The starting design is a helical minibinder of 93 residues, and its target is the ribosomal-processing cysteine protease Prp from Lactobacillaceae.

Target sequence: MIQANFYRDEQGYISHFRITGHADSGVYGHDIVCAAVSATAIGTVNSLQTLAGLKPKIAADQQNGGLLDVNINLDTNNDKRLISQVLLENLYGTLKSIETNYGDYISLNNDSQQEKIRG

Starting binder sequence: SFEEQVEAAIENLKTIKKYAPDNMKKVIETAIEIFEEIKGEGPDMQEDFEEMLEEFENIEELKKKFPGYSDKQIILLALLLISAMILILLNLQ

Folding the sequences together gives this model.
Amino acid sequence: MIQANFYRDEQGYISHFRITGHADSGVYGHDIVCAAVSATAIGTVNSLQTLAGLKPKIAADQQNGGLLDVNINLDTNNDKRLISQVLLENLYGTLKSIETNYGDYISLNNDSQQEKIRG
Amino acid sequence: SFEEQVEAAIENLKTIKKYAPDNMKKVIETAIEIFEEIKGEGPDMQEDFEEMLEEFENIEELKKKFPGYSDKQIILLALLLISAMILILLNLQ
Repeated sequence: MIQANFYRDEQGYISHFRITGHADSGVYGHDIVCAAVSATAIGTVNSLQTLAGLKPKIAADQQNGGLLDVNINLDTNNDKRLISQVLLENLYGTLKSIETNYGDYISLNNDSQQEKIRG
Repeated sequence: SFEEQVEAAIENLKTIKKYAPDNMKKVIETAIEIFEEIKGEGPDMQEDFEEMLEEFENIEELKKKFPGYSDKQIILLALLLISAMILILLNLQ
């Protein structure tokens, strides 16, 4: 099962996403969803670099069903930040639409900034 | 249905457009217009979808069709078209 997690800051900007379980498994329904998720996610990461001009921190691993972990530094100028958010919101909306029809193969989570214990 | 899937892709684009900067709104509107045309053609277009996807991946072909767009606008257009077409194809399986 593909797990897709999006993490937002207090302003609602996406700063981090993680996708796991998108490696090929040989199951037809799962492989089609994996291909769609991978194509969209990779296209988004490439666009963050070429279009938004950002240098995201990318961790990728093909073992154990696949891992793609992308961190974006939003401490940048406003234009780059807004472009990045259009790209990332497009990724989120695309995966949300896939989950709606293929919820047996993908689980999407949209986490707000996690609550921190403050002393 | 085909029309429902294309309309779902169009509605996603409209949602994104509401928050985009002005120069990106124009690109998103172009993507919407392309899929409105596809919706108007109807299910007869299904066998052409893989060819259409190949065209959306071809940056040089998109530049020819939209010569007033900058390279960055063409890259955004390609991403939006590919994302929407992937949704349509996946949901027609």

Every structure and every change in binding described here is computed, not measured.

The binder lays its fifth helix across a largely helical face of the target. At one end, binder K72 and L76 rest on target L51. In the middle, binder L80 packs against target N90, and binder S83 hydrogen-bonds to it. Farther along, binder I86 meets target A36, binder L87 covers target T94, S97 and I98, binder L90 sits among target I32, I98 and Y102, and binder N91 hydrogen-bonds to target N101. Alongside, binder I16 touches target N90, while binder P21 and M24 reach target L82, I83 and V86.

Each candidate is made from the running best and compared with it. Residues belong to the binder unless marked as the target's.

Q: I'm worried L79F/L87I might wreck binding. Should I be?

A: No, it is predicted to enhance it, and this candidate becomes the running best. Both positions are in the fifth helix. L79 only grazed the target, whereas F79 packs against target G43, T44 and L87, plausibly because glycine leaves room for a ring. On the binder, I87 keeps the contacts with target T94 and I98 but lets go of target S97. Elsewhere, N12 gains a hydrogen bond to target N90, and N91 switches from target N101 to target S97. The replacements arrive together, so neither can take the credit alone.

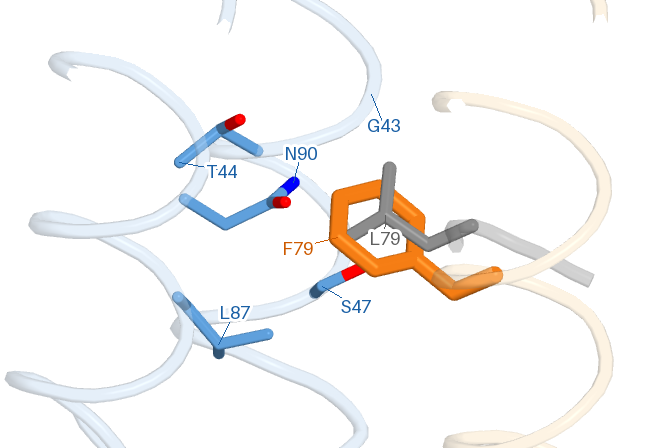
L79F beside target G43, T44, S47, L87 and N90, with the old side chain gray, the new one orange and the target's residues blue. In every panel, a dashed line is a polar contact in that particular model; the description keeps to bonds found in a majority of the models.

Q: Does Y19R reduce the binder's predicted affinity for the target?

A: No, it leaves it about as is, and Y19 stays. In the first helix, the tyrosine packs on target Q85 and E89. Arginine trades that for a salt bridge with target E89, but also brings its positive charge near target R8. The gain and the costs may cancel.

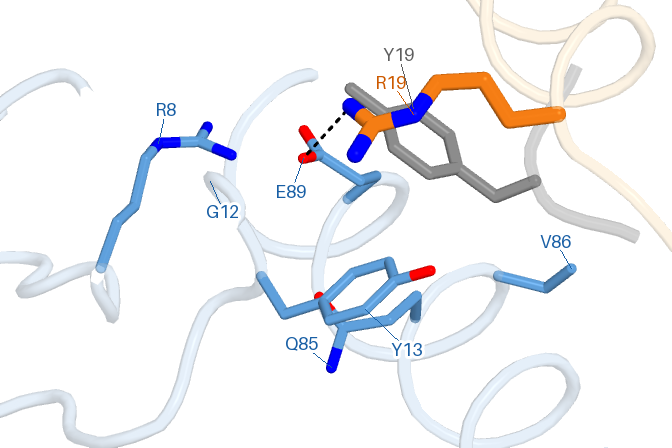
Y19R with target R8, Q85, V86 and E89.

Q: Would N12Q/Q93N tighten or loosen the grip on the target?

A: Loosen it, by the prediction, so both are dropped. N12, in the first helix, hydrogen-bonds to target N90 and packs on target G93. The longer glutamine keeps these contacts and adds hydrogen bonds to target T94 and the nearby target backbone. At the binder's tip, Q93 brushed target Y102, while N93 has no lasting contact. The contacts do not clearly explain the loss, but extra hydrogen bonds evidently guarantee nothing.

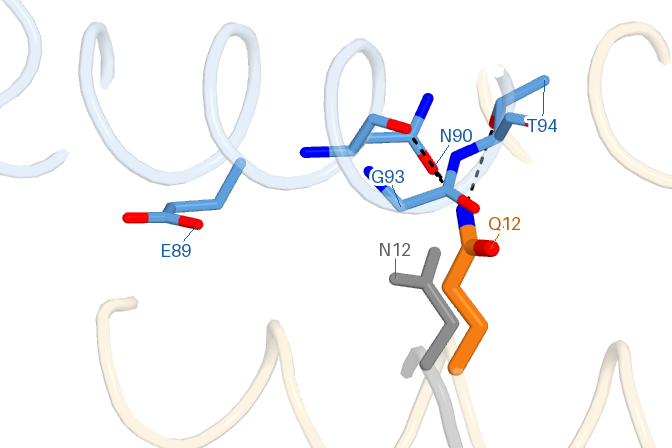
N12Q with target E89, N90, G93 and T94.

Q: Does the N12Q/L80Y variant still hold onto the target as well as before?

A: No, it is predicted to hold on far less well and is discarded. No reliable bound arrangement emerges, so its contacts cannot be read. Both original residues touch target N90, and a tyrosine may be too bulky for the space L80 occupies. That suspicion is reasonable because the previous candidate still docked with N12Q, but L80Y is not tested alone.

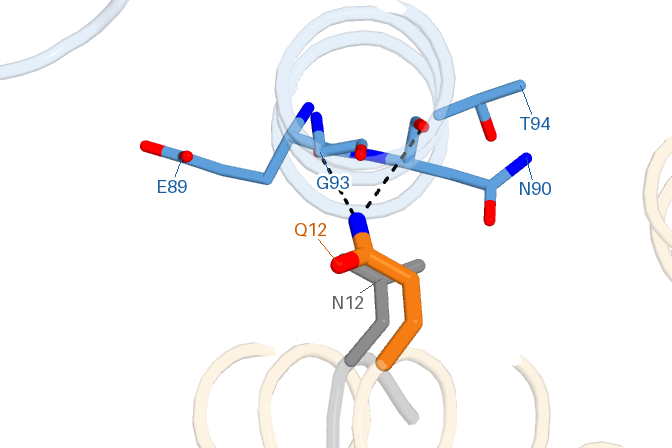
N12Q shown near target N90, G93 and T94.

Q: Should I worry that Q5S might wreck binding?

A: No, it seems to leave predicted binding alone, and the running best is unchanged. Q5, early in the first helix, only skims target S97 and N101, and the shorter serine makes no steady contact. Nearby, N91 moves its hydrogen bond back to target N101. Position 5 appears to contribute little.

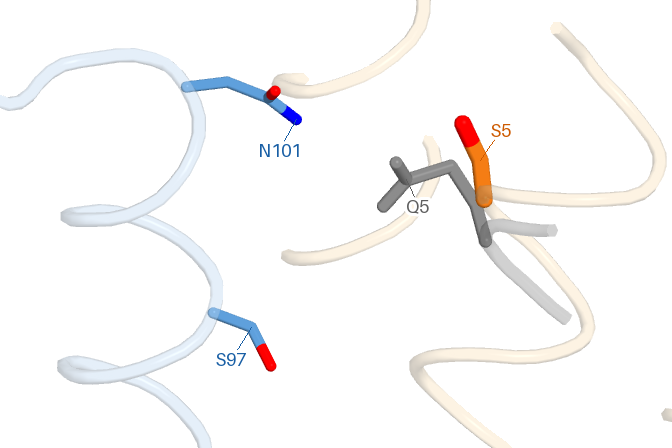
Q5S with target S97 and N101.

Q: Does I75K lower the computed affinity for the target?

A: No, it raises it, and K75 joins the running best. This fifth-helix residue packs on target L51 both before and after. Lysine can lay its hydrocarbon stem against a leucine while its charged tip stays in water, which may suit the edge of an interface. I86 also regains target A36, while I28 loses target V86. These contacts offer no clear reason for the gain.

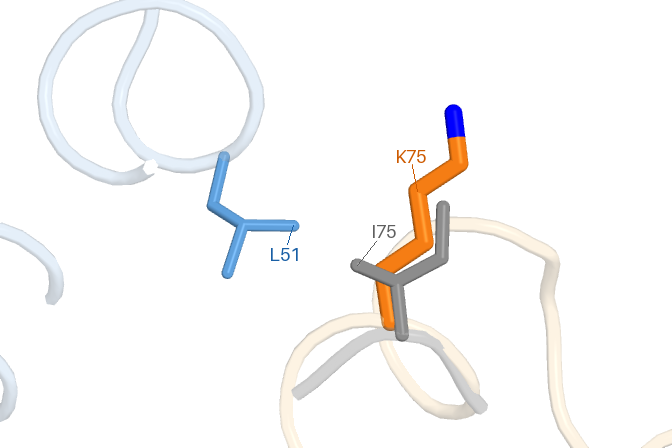
I75K next to target L51.

Q: Would L90Q be expected to tighten or loosen the grip?

A: Loosen it, according to the prediction, so L90 stays. Near the end of the fifth helix, this leucine packs against target I32, A36, I98 and Y102. Glutamine keeps the backbone hydrogen bond to target Y102, but its packing shrinks to target A36 alone. A polar amide is probably a poor match for this greasy pocket.

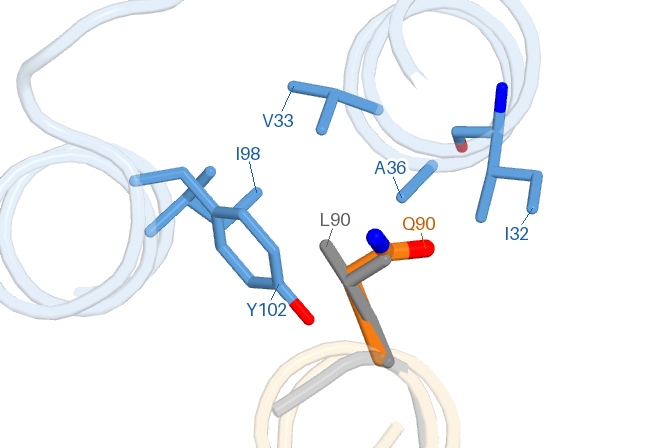
L90Q among target I32, V33, A36, I98 and Y102.

Q: Does the L80M/S83T variant hold onto the target as well as the running best?

A: No, its modelled hold is weaker, and the pair is set aside. In the middle of the fifth helix, M80 packs on target N90 as leucine did, and T83 hydrogen-bonds to it as serine did. The unchanged contacts do not explain the decline, and this candidate alone cannot say which replacement is responsible.

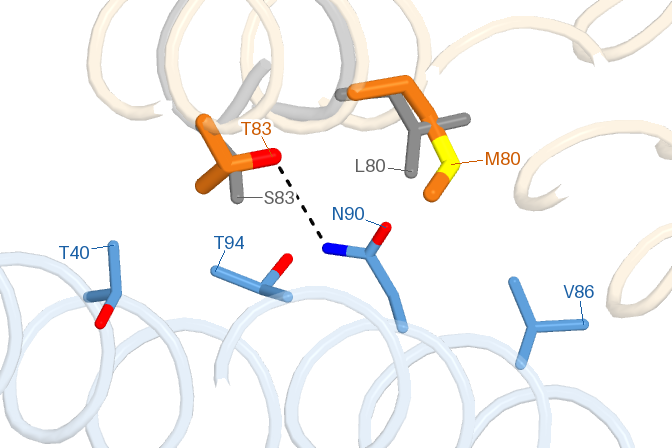
L80M/S83T with target T40, V86, N90 and T94.

Q: I'm worried L90E might wreck binding. Should I be?

A: Yes, binding is predicted to worsen greatly, and the replacement is dropped. Like glutamine, glutamate keeps target A36 and the backbone bond to target Y102, but gives up packing on target I32, I98 and Y102. The loss spreads along the helix, with F79 leaving target G43, L80 leaving target N90 and I87 leaving target I98. Taking a charge out of water is costly, which may be why glutamate fares worse than glutamine.

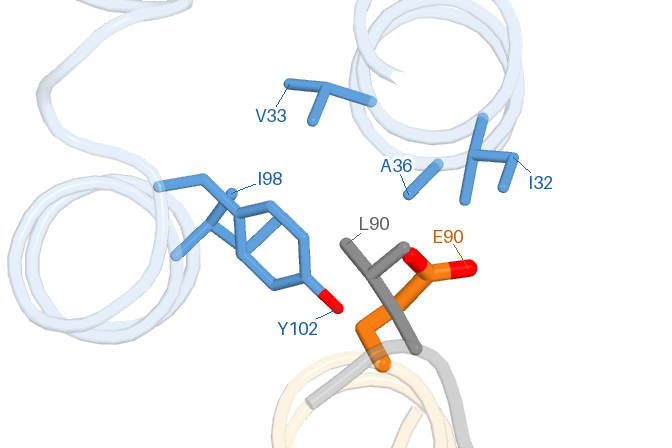
L90E among target I32, V33, A36, I98 and Y102.

Q: Does N12Y/K72M reduce the binder's predicted affinity?

A: Yes, it reduces it sharply, and neither is kept. Y12 packs on target T94 but forfeits asparagine's hydrogen bond to target N90 and its contact with target G93. In the fifth helix, M72 packs on target L51, which K72 only grazes in the running best. Losing the snug polar fit at position 12 is a plausible cause, though the two effects cannot be separated.

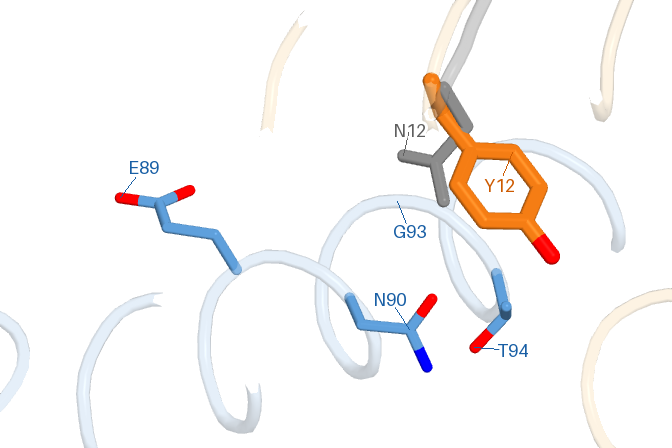
N12Y with target E89, N90, G93 and T94.

Q: Would I16N tighten or loosen the modelled grip?

A: Loosen it, and by a lot, so I16 stays. This first-helix isoleucine packs on target E89 and N90. Asparagine touches both and adds a hydrogen bond to the backbone of target V86, but F79 loses target G43 and I86 loses target A36. The new bond probably cannot repay the loss of a nonpolar side chain, and asparagine also tends to make helices less stable.

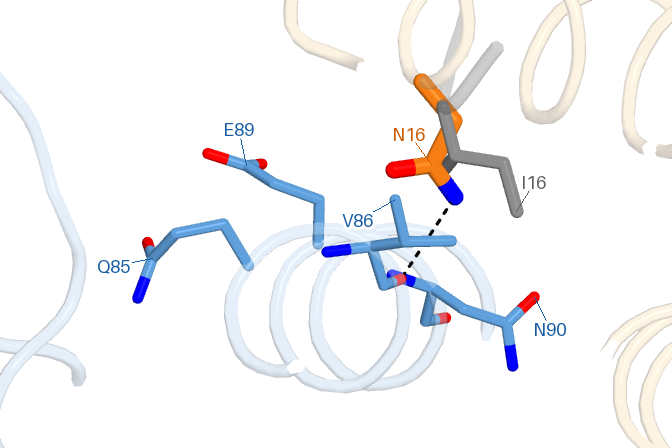
I16N with target Q85, V86, E89 and N90.

Q: Does the A20F variant still hold on as well as before?

A: No, it is predicted to hold on much less well, and A20 is retained. In the loop after the first helix, the alanine just reaches target V86. Phenylalanine packs against that residue and I87 picks up target S97, but L80 comes away from target N90. The ring may be too large for the gap and so disturb the seating of the fifth helix.

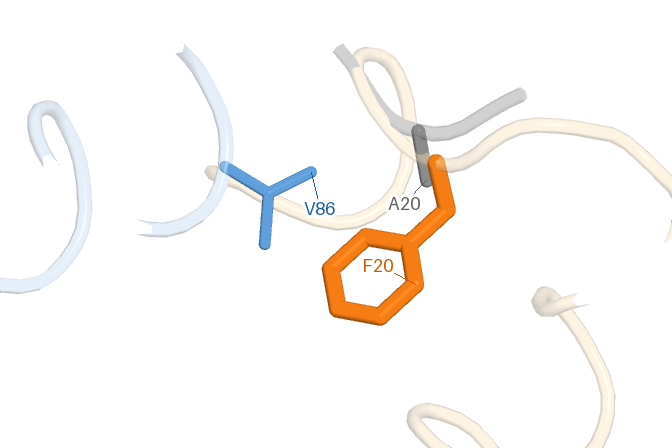
A20F next to target V86.

Q: Should I worry that S83T on its own might wreck binding?

A: No, it is predicted to enhance it, and this candidate is the new running best. Threonine keeps serine's hydrogen bond to target N90 and adds a methyl group, which may fill space or steady the hydroxyl. Elsewhere, I28 regains target V86 and I86 loses target A36. Since S83T helps alone, L80M is the likely source of the earlier L80M/S83T decline.

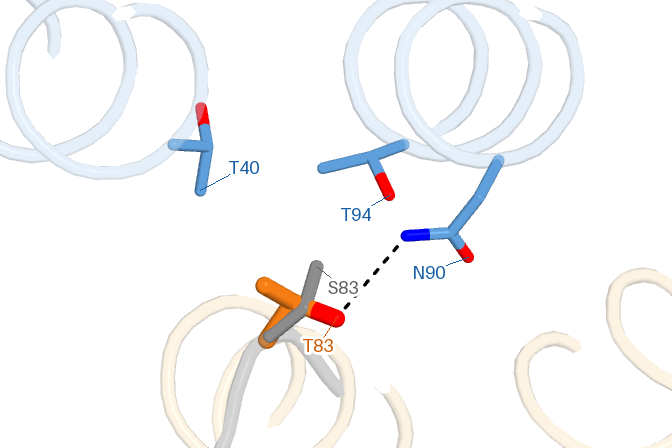
S83T with target T40, N90 and T94.

Q: Does N23S reduce the computed affinity for the target?

A: Yes, it reduces it, so N23 stays. Neither side chain makes a lasting contact with the target from this spot in the second helix, so the contacts leave the result unexplained. An effect on the binder's own shape is possible.

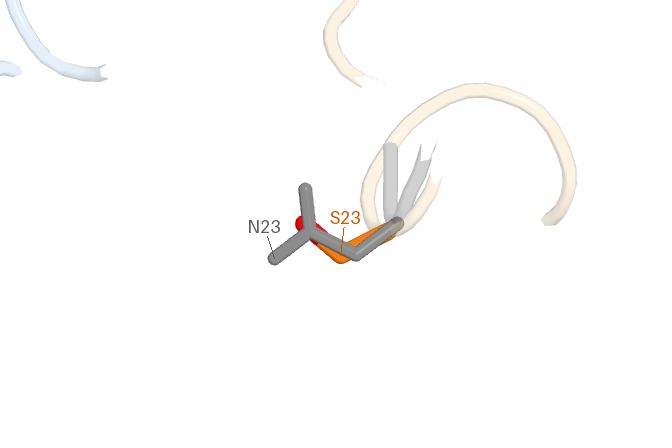
N23S, with no target residue close enough to be drawn.

Q: Would E29D/L90I tighten or loosen the grip?

A: Likely neither, as predicted binding is about level, and the running best stands. Position 29, in the second helix, has no steady target contact with either acid. I90 still packs on target I32, A36 and I98 and keeps the backbone bond to target Y102, though it no longer packs on that tyrosine. This fits the idea that the pocket mainly needs a nonpolar side chain of about leucine's size.

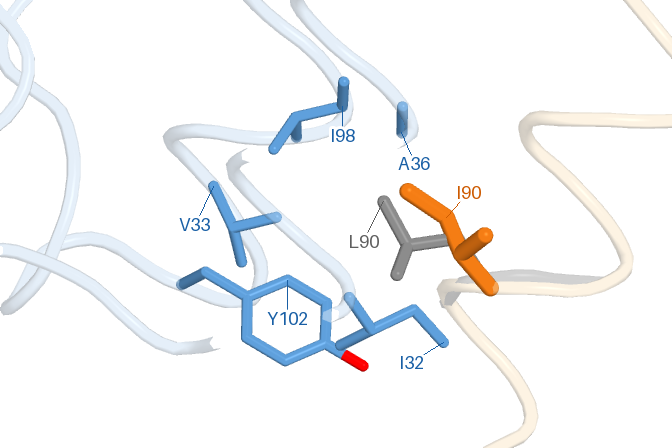
L90I among target I32, V33, A36, I98 and Y102.

Q: Does the L80M/L90K variant keep as good a hold on the target?

A: No, the predicted hold is far weaker, and both are discarded. The candidate has no trustworthy docked structure. Lysine would bring a charge to the nonpolar pocket around target I32 and I98, where glutamate fared badly. However, L80M, beside target N90, is already suspect, so the two may share the blame.

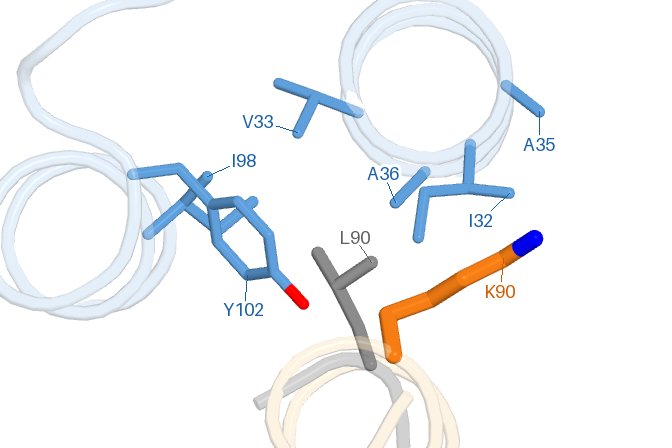
L90K laid onto the running best's pose, with target I32, V33, A35, A36, I98 and Y102.

Q: I'm worried T83F might wreck binding. Should I be?

A: Yes, to a degree: binding is predicted to worsen, and T83 stays. Phenylalanine has no hydroxyl, so the hydrogen bond to target N90 disappears. The ring packs on target T40 and G43 instead, while F79 leaves target G43 and meets target N90. The two rings may be competing for the same space.

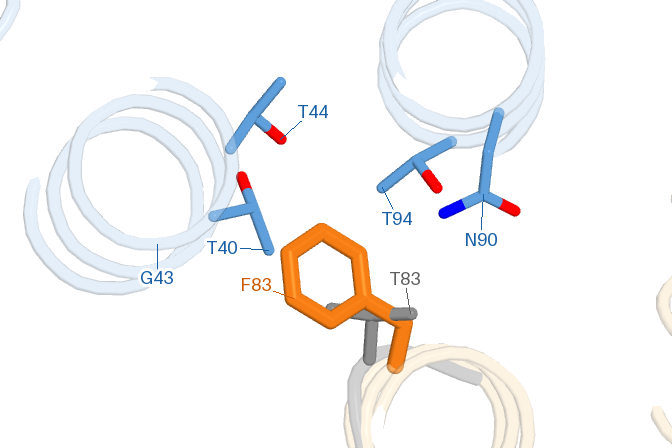
T83F with target T40, G43, T44, N90 and T94.

The best design overall carries I75K/L79F/S83T/L87I. It is predicted to bind far better than the starting design, and its interface is modelled with confidence.

Final binder sequence: SFEEQVEAAIENLKTIKKYAPDNMKKVIETAIEIFEEIKGEGPDMQEDFEEMLEEFENIEELKKKFPGYSDKQIKLLAFLLITAMIIILLNLQ

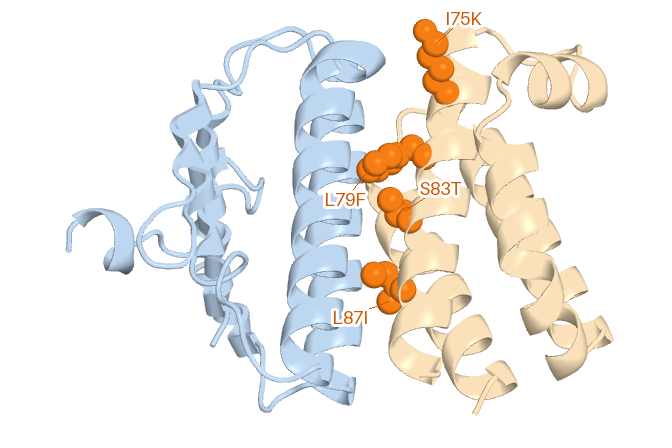
The whole final complex, with the target pale blue, the binder pale orange and the side chains that differ from the start as orange spheres.

The predictions favor a binder that surrounds target N90 with well-fitted side chains. These are a small hydroxyl at position 83, with threonine ahead of serine, an asparagine hydrogen bond from position 12, and nonpolar packing from I16 and L80. They also favor leucine, or perhaps isoleucine, at position 90, in the pocket of target I32, A36, I98 and Y102. Between and beyond these sites, F79 over target G43 and T44 and I87 on target T94 and I98 are favored as a pair, and lysine is preferred to isoleucine at position 75, beside target L51. Positions 5 and 19 look more forgiving.

The predictions disfavor polar or charged side chains at position 90, asparagine at 16, large rings at 20 and 83, and serine at 23. Replacing N12 or L80 also looks risky, although those changes appear only in pairs. On this target, an added hydrogen bond or contact is not expected to help if it costs the close fit already in place.